# Nanobody edits against a YlxR domain-containing protein

The nanobody covers a surface of helices, strands and loops on a YlxR domain-containing protein from the Terrabacteria group, where nonpolar side chains lie among polar and charged ones.

Target sequence: MSPKHVPLRKCIGCQTMKAKRDLIRIVATPDGAIRIDPTGKAAGRGAYLCPTVACFELALKRKALERALKRPVPAEIWDSVKRQLEGTAHG

Starting nanobody: QLQLVESGGGLVQAGGSMRLSCAASRNSNILSMGWHRQAPGKQRELVAKILYRSITYADSVKGRFTISRDNTKNTVYLQMNSLKVEDTAVYYCAAFDTETLKEYWGQGTQVTVSS

Structure prediction before any mutation:
């Protein structure tokens, strides 16, 4: 049985409403760090992105994540997540 | 440090099935989990990866292998059906840790498919 009430969030890349559980949450934690929050439970201001390279690239180009989190987003965060989404093996 | 423990490997006849499991030492901050394999004399290759609901399979295993993940236990499974001798390899579990931004690897489990 599929639930009819699923929390929705807007992907800041493609601007489409999606189920919250299907989106990557990036959070600005109270201590000032930017983190990837796979559980959705970390405290702080969050922004949501589809788990696709296209949406990450759109968000980066538009600086949408930085505006939503009110913090610079370290390049290491972008590079790491992009690599994981491309499915490239790294050894 | 994140530790990964594989189980379920062994010897199986061609055409048979086998299920691998991999448990992570903690249940938080894991973005993706997956399986790679390395056959003798070959480079390690991706077999399957799961990130949220996005799943990737190597072409050589599509339709035969199925990856699944229990996020409540930080455990990933690989169901391998219709096994071929060419599937013989050491299978490694991998997981991406969002705190360290590093990929971590298990020790590997041998899968041997006999004709």
């Amino acid at each position: 049985m599929s639930p009819k009430h699923v929390p929705l969030r807007k992907c800041i890349g493609c601007q489409t409403m999606k189920a919250k559980r299907d989106l990557i949450r990036i959070v600005a934690t109270p201590d000032g760090a930017i983190r990837i929050d796979p559980t959705g439970k970390a405290a702080g201001r969050g922004a949501y992105l589809c788990p696709t390279v296209a949406c990450f690239e759109l968000a980066l180009k538009r600086k949408a994540l930085e505006r939503a989190l009110k913090r610079p987003v370290p390049a290491e965060i972008w590079d790491s997540v992009k690599r994981q989404l491309e499915g490239t093996a790294h050894g | 440090q994140l530790q990964l423990v594989e189980s379920g490997g062994g010897l199986v006849q061609a055409g048979g099935s086998m299920r691998l499991s991999c448990a992570a030492s903690r249940n938080s901050n894991i973005l993706s989990m997956g399986w790679h394999r390395q056959a003798p004399g070959k480079q390690r290759e991706l077999v399957a990866k799961i990130l949220y609901r996005s799943i990737t399979y190597a072409d050589s295993v599509k339709g035969r292998f199925t990856i699944s993940r229990d996020n409540t236990k930080n455990t990933v499974y690989l169901q391998m059906n219709s096994l071929k001798v060419e599937d013989t390899a050491v299978y490694y579990c991998a997981a991406f840790d969002t705190e360290t931004l590093k990929e971590y690897w298990g020790q590997g489990t041998q899968v041997t498919v006999s004709s």

All structures and binding changes here are computed predictions, with no measurement to confirm them. Numbering is sequential along each chain and follows no antibody scheme. Each trial edits the incumbent, the best design so far.

## Trial 1: Leu51Ile

Binder Leu51, in CDR2, rests against target Gln84 and Leu85. The Leu51Ile variant's predicted binding is on par with the incumbent's, so leucine stays. Isoleucine touches the same residues, probably because it offers similar nonpolar bulk.

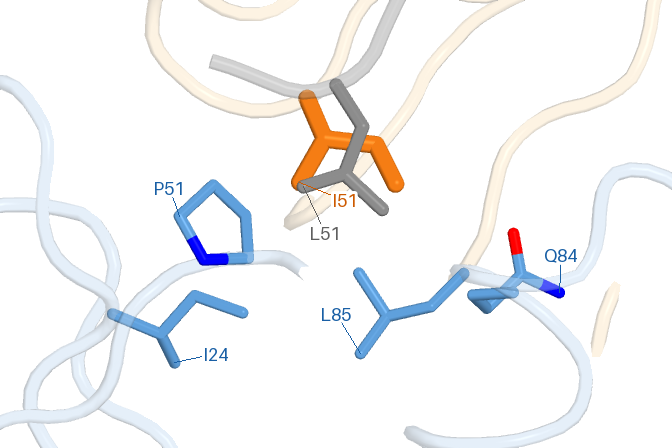
Leu51Ile, with the old side chain gray, the new one orange, and target Ile24, Pro51, Gln84 and Leu85 blue. Each close-up shows one of several predicted models, with close polar atoms joined by dashes; the text counts only contacts that most of the models share.

## Trial 2: Phe96Asn

In CDR3, binder Phe96 lies against target Ser80 and Gln84. With Phe96Asn, predicted affinity falls far below the incumbent's. No reliable pose emerges, which suggests that a small amide cannot replace the ring's broad contact with the helix.

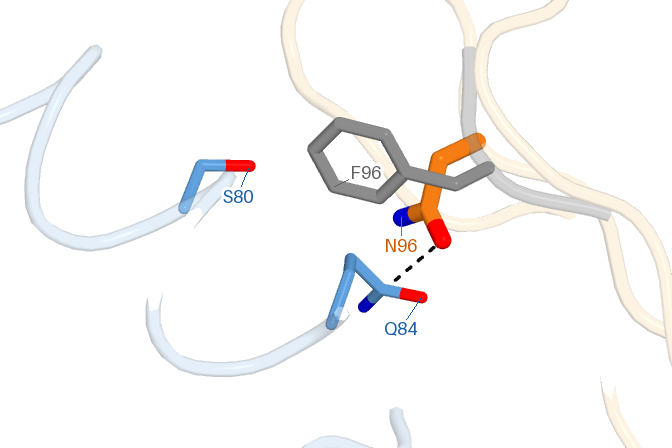
Phe96Asn beside target Ser80 and Gln84.

## Trial 3: Leu31Lys and Glu103Asn

Binder Leu31 (CDR1) contacts target Gln84, which binder Glu103 (CDR3) only grazes. Together, Leu31Lys and Glu103Asn are predicted to be affinity-neutral and are not kept.

In a shifted pose, Lys31 meets target Pro38 and Asn103 hydrogen-bonds to the backbone of target Arg83. Binder Lys49 and Leu101 gain hydrogen bonds, while binder Ser32 loses its bond to target Gln84. Gains and losses may roughly cancel.

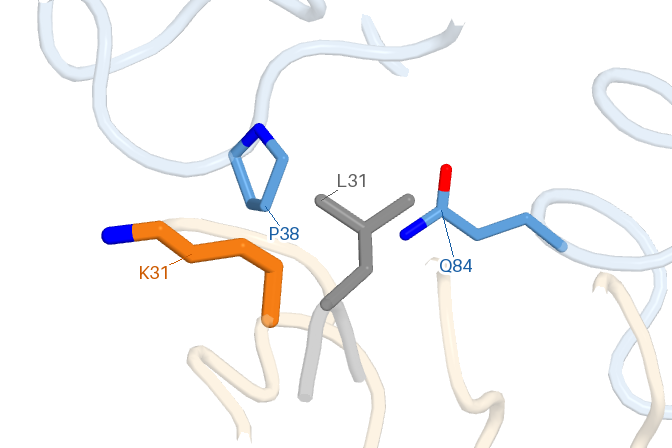
Leu31Lys near target Pro38 and Gln84, with the old binder laid onto the new pose.

## Trial 4: Asn29His and Leu31Glu

In CDR1, binder Asn29 brushes target Pro38, and binder Leu31 leans on target Gln84. When Asn29His and Leu31Glu are modeled, the complex is greatly destabilized. The binder cannot be placed with confidence. Burying a carboxylate in place of leucine could be costly, but neither edit is tested alone.

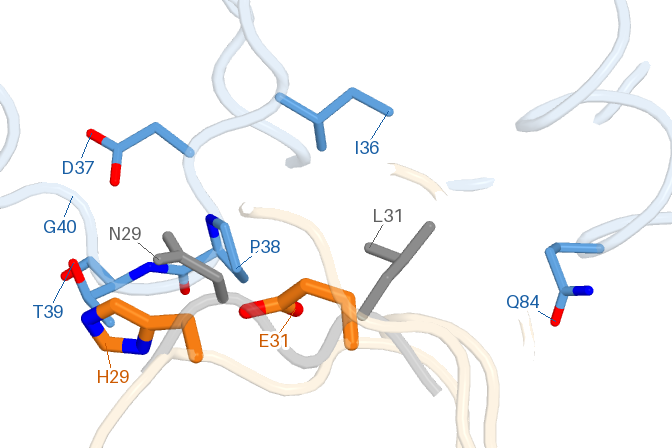
Asn29His and Leu31Glu laid onto the earlier pose, near target Ile36, Asp37, Pro38 and Gln84.

## Trial 5: Lys49Ile

Binder Lys49, in CDR2, hydrogen-bonds to both the backbone and side chain of target Gln84. When Lys49Ile is introduced, the predicted complex is far weaker. It has no dependable pose, plausibly because isoleucine lacks lysine's reach and hydrogen-bonding amine.

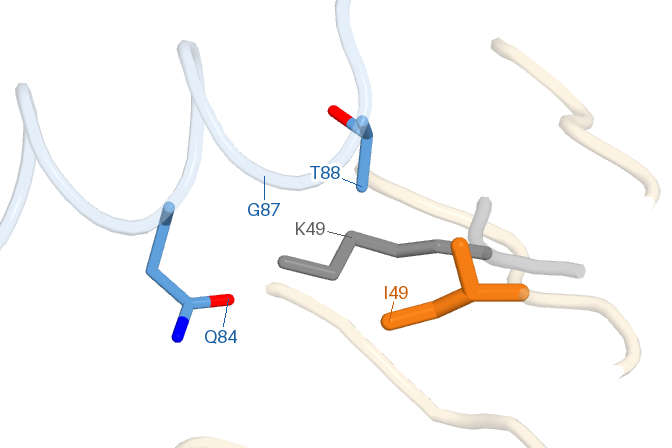
Lys49Ile with target Gln84, Gly87 and Thr88.

## Trial 6: Arg53His

Binder Arg53, in CDR2, lies against target Asp22 and forms a salt bridge with it. The Arg53His variant's computed binding about matches the incumbent's, so arginine remains. Histidine only skims target Arg21 and Asp22, while binder Tyr52 gains contact with that arginine. The salt bridge may be worth little, as is common for ion pairs exposed to water.

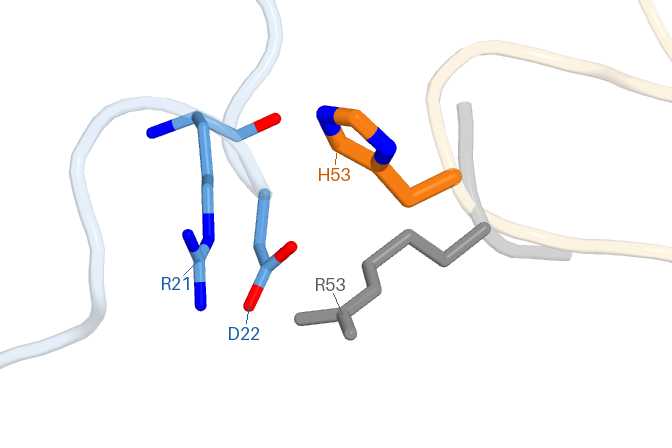
Arg53His beside target Arg21 and Asp22.

## Trial 7: Ser32Thr

Binder Ser32, in CDR1, hydrogen-bonds to target Gln84. With Ser32Thr, predicted affinity improves, and the variant becomes the incumbent. Threonine keeps the bond, and binder Lys49 gains one to the backbone of target Glu86. The added methyl group may help hold the hydroxyl in a useful orientation.

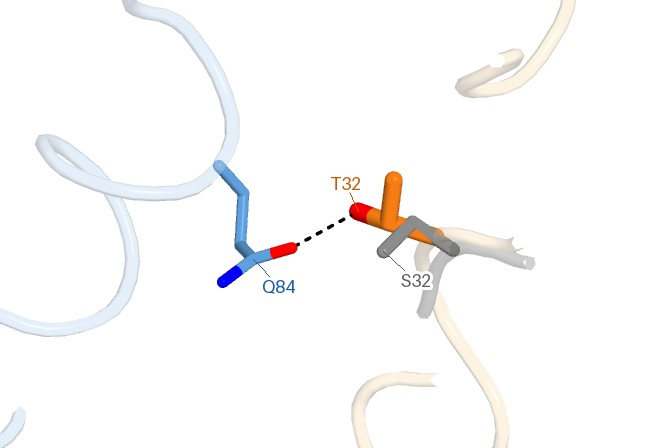
Ser32Thr beside target Gln84.

## Trial 8: Asn29Ala and Thr98Leu

Binder Asn29 lightly touches target Pro38 and Thr39. Binder Thr98, in CDR3, sits against target Ile36 and Pro38 and hydrogen-bonds to the Ile36 backbone. Combining Asn29Ala with Thr98Leu is predicted to reduce affinity sharply.

The binder shifts, bringing Ala29 against target Ile34 and Arg35. Leu98 still touches target Ile36 but lacks the hydrogen bond, and binder Arg53 parts from target Asp22. Losing threonine's hydroxyl is a plausible cause, though either edit could contribute.

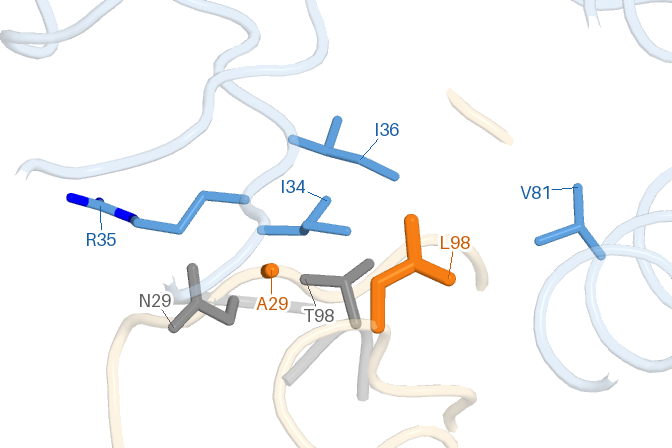
Asn29Ala and Thr98Leu near target Ile34, Arg35, Ile36 and Val81, with the old binder laid onto the new pose.

## Trial 9: Asn29Asp and Thr98Arg

Binder Asn29 again starts at the fringe of target Pro38 and Thr39, with binder Thr98 bonded to the backbone of target Ile36. Modeling Asn29Asp with Thr98Arg strongly destabilizes the complex. No trustworthy pose is found. Arginine may be too large for the site, or aspartate may be repelled by target Asp37, but the effects cannot be separated.

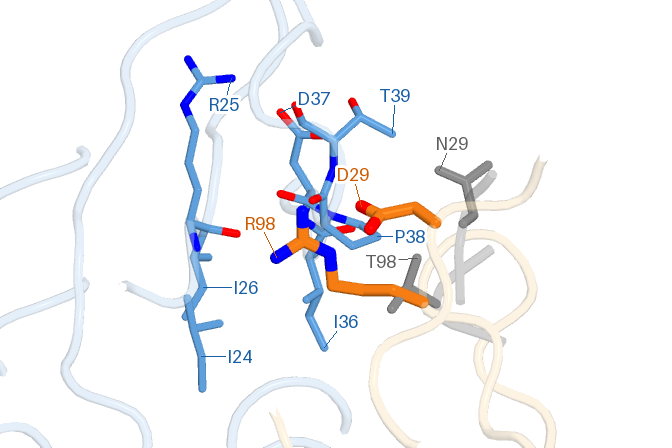
Asn29Asp and Thr98Arg laid onto the earlier pose, near target Ile24, Arg25, Ile36, Asp37 and Pro38.

## Trial 10: Leu51Thr

In the incumbent, binder Leu51 contacts target Pro51 and Gln84. With Leu51Thr introduced, the complex is expected to be much weaker. Threonine hardly reaches target Gln84 and Leu85. Since isoleucine is tolerated here, the likely problem is smaller size and added polarity rather than branching near the backbone.

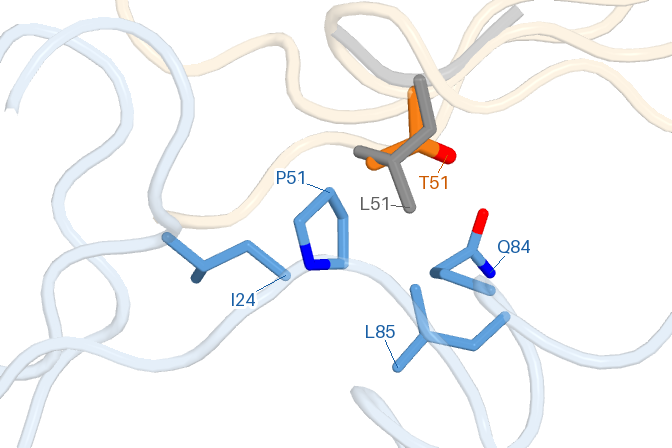
Leu51Thr among target Ile24, Pro51, Gln84 and Leu85.

## Trial 11: Tyr52Phe

Binder Tyr52, in CDR2, touches target Leu23, Ile24 and Pro51 and hydrogen-bonds to the Leu23 backbone. The Tyr52Phe variant's predicted binding is weaker than the incumbent's.

Phenylalanine lies along target Arg21 through Ile24 without that bond. Nearby, binder Lys49 loses its bond to target Glu86, and binder Leu51 leaves target Pro51. The hydroxyl may help seat an aromatic ring here.

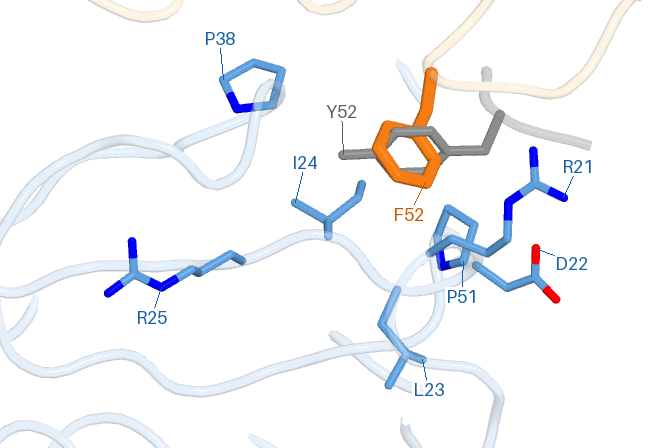
Tyr52Phe with target Arg21 through Arg25, Pro38 and Pro51.

## Trial 12: Ile30Arg

Binder Ile30, in CDR1, makes only glancing contact with target Pro38. With Ile30Arg, computed affinity drops steeply. The pose is uncertain, and so faint an original contact does not explain the loss. Isoleucine may instead support the shape of its own loop.

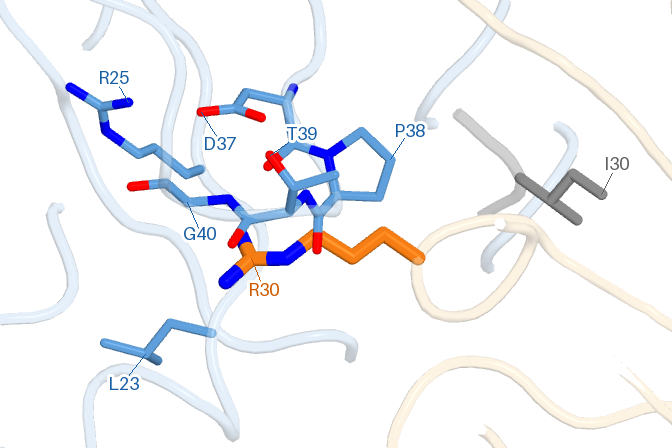
Ile30Arg laid onto the earlier pose, near target Leu23, Arg25, Asp37 and Pro38.

## Trial 13: Leu101Asn

Binder Leu101, in CDR3, rests on target Glu76. Leu101Asn is predicted to be a strongly affinity-reducing change. Asparagine hydrogen-bonds to target Ser80 instead, and among other adjustments binder Leu51 loses contact with target Gln84. The new bond probably fails to repay the lost packing and the cost of stripping water from an amide.

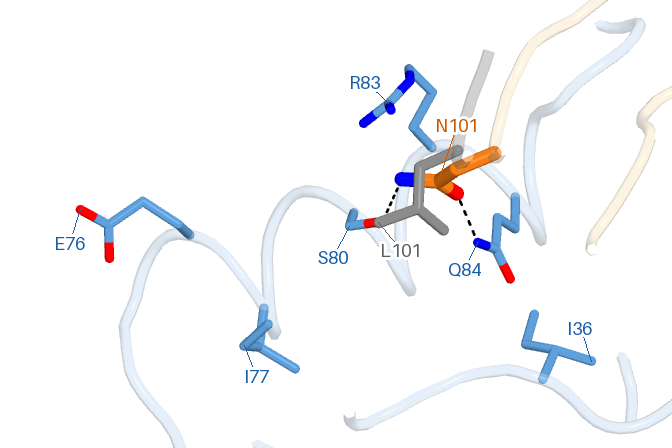
Leu101Asn near target Glu76, Ile77, Ser80 and Gln84.

## Trial 14: Arg53Thr

Binder Arg53 still forms its salt bridge with target Asp22. When Arg53Thr is modeled, the complex is stabilized, and the edit joins Ser32Thr in the incumbent. Threonine touches Asp22 without pairing charges. The contacts alone do not explain the gain, though a short side chain may give up less freedom on binding than arginine and fit more closely than histidine.

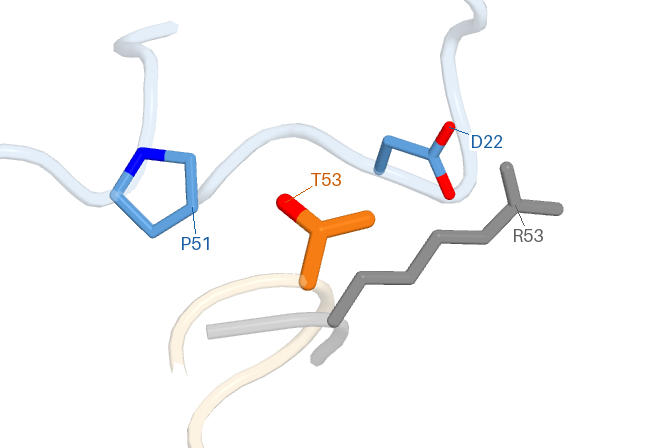
Arg53Thr with target Asp22 and Pro51.

## Trial 15: Tyr52Met and Glu103Thr

Binder Tyr52 now spans target Arg21 through Ile24 and Pro51, while binder Glu103 has no lasting target contact. When Tyr52Met and Glu103Thr are introduced, the predicted complex is tighter, and both are carried forward.

Met52 settles against target Leu23, Ile24 and Pro38, and Thr103 just brushes target Gln84. Binder Leu51 trades target Pro51 for Ile24, binder Thr53 trades packing on target Asp22 for a hydrogen bond, and binder Ser54 loses its bond to the backbone of target Pro51. Flexible methionine may fit this nonpolar patch better than a ring, but removing the charge at binder position 103 could also matter.

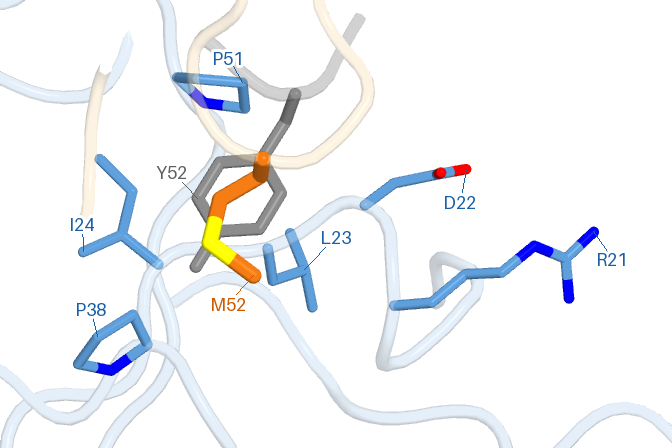
Tyr52Met among target Arg21 through Ile24, Pro38 and Pro51.

## Trial 16: Leu31Phe

Binder Leu31 now contacts target Ile36 and Gln84. The Leu31Phe variant's predicted binding is weaker than the incumbent's, so leucine stays. Phenylalanine keeps these contacts and adds target Ile24, but binder Met52 loses target Pro38. The larger ring may crowd the patch that methionine occupies.

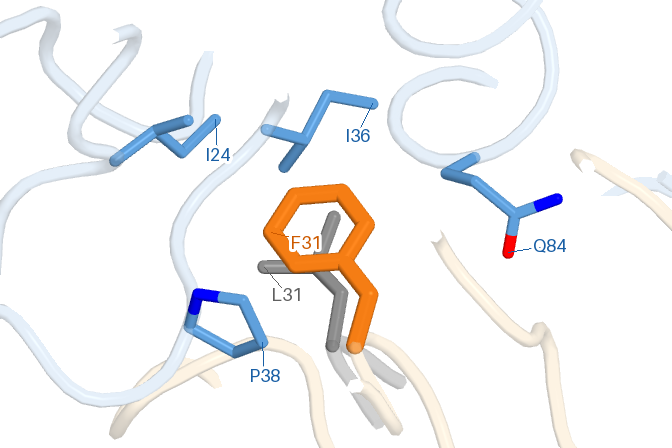
Leu31Phe with target Ile24, Ile36, Pro38 and Gln84.

## The design with Ser32Thr, Tyr52Met, Arg53Thr and Glu103Thr

The best design overall comes from trial 15. It is predicted to bind far better than the starting nanobody, and its interface is modeled with confidence.

Final sequence: QLQLVESGGGLVQAGGSMRLSCAASRNSNILTMGWHRQAPGKQRELVAKILMTSITYADSVKGRFTISRDNTKNTVYLQMNSLKVEDTAVYYCAAFDTETLKTYWGQGTQVTVSS

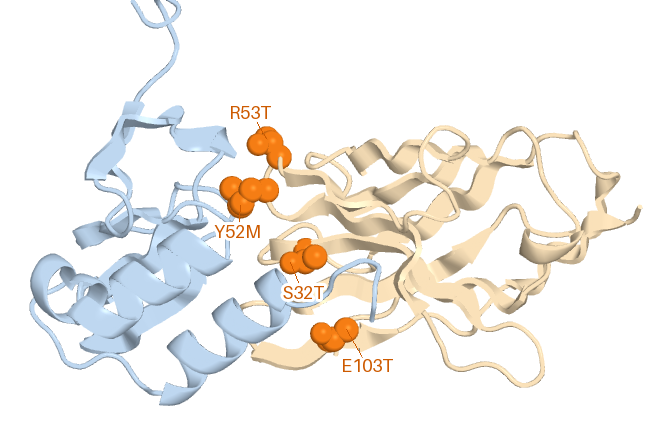
The whole final complex, with the target pale blue, the binder pale orange and the side chains that differ from the start as orange spheres.

## What this target wants from a binder

The predictions favor a binder that surrounds target Gln84. Binder Thr32 and Lys49 hydrogen-bond to its side chain and backbone respectively, while binder Leu31, Leu51 and Phe96 pack around it. Leucine or isoleucine suits position 51, and the aromatic ring suits position 96.

Over the target's nonpolar Leu23, Ile24, Ile36 and Pro38, the favored binder has a flexible methionine at 52, tested only alongside Thr103, and a compact threonine at 98 that bonds to the target backbone. Elsewhere, a small polar threonine at binder position 53 suits target Asp22 better than a salt bridge does, and binder Leu101 covers target Glu76 and Ile77.

The predictions argue against small polar residues at binder positions 51, 96 and 101, loss of the amine at 49, arginine at 30, and phenylalanine at 31 or 52. Changing position 29 together with 31 or 98 also fares poorly, though the responsible edit is unresolved.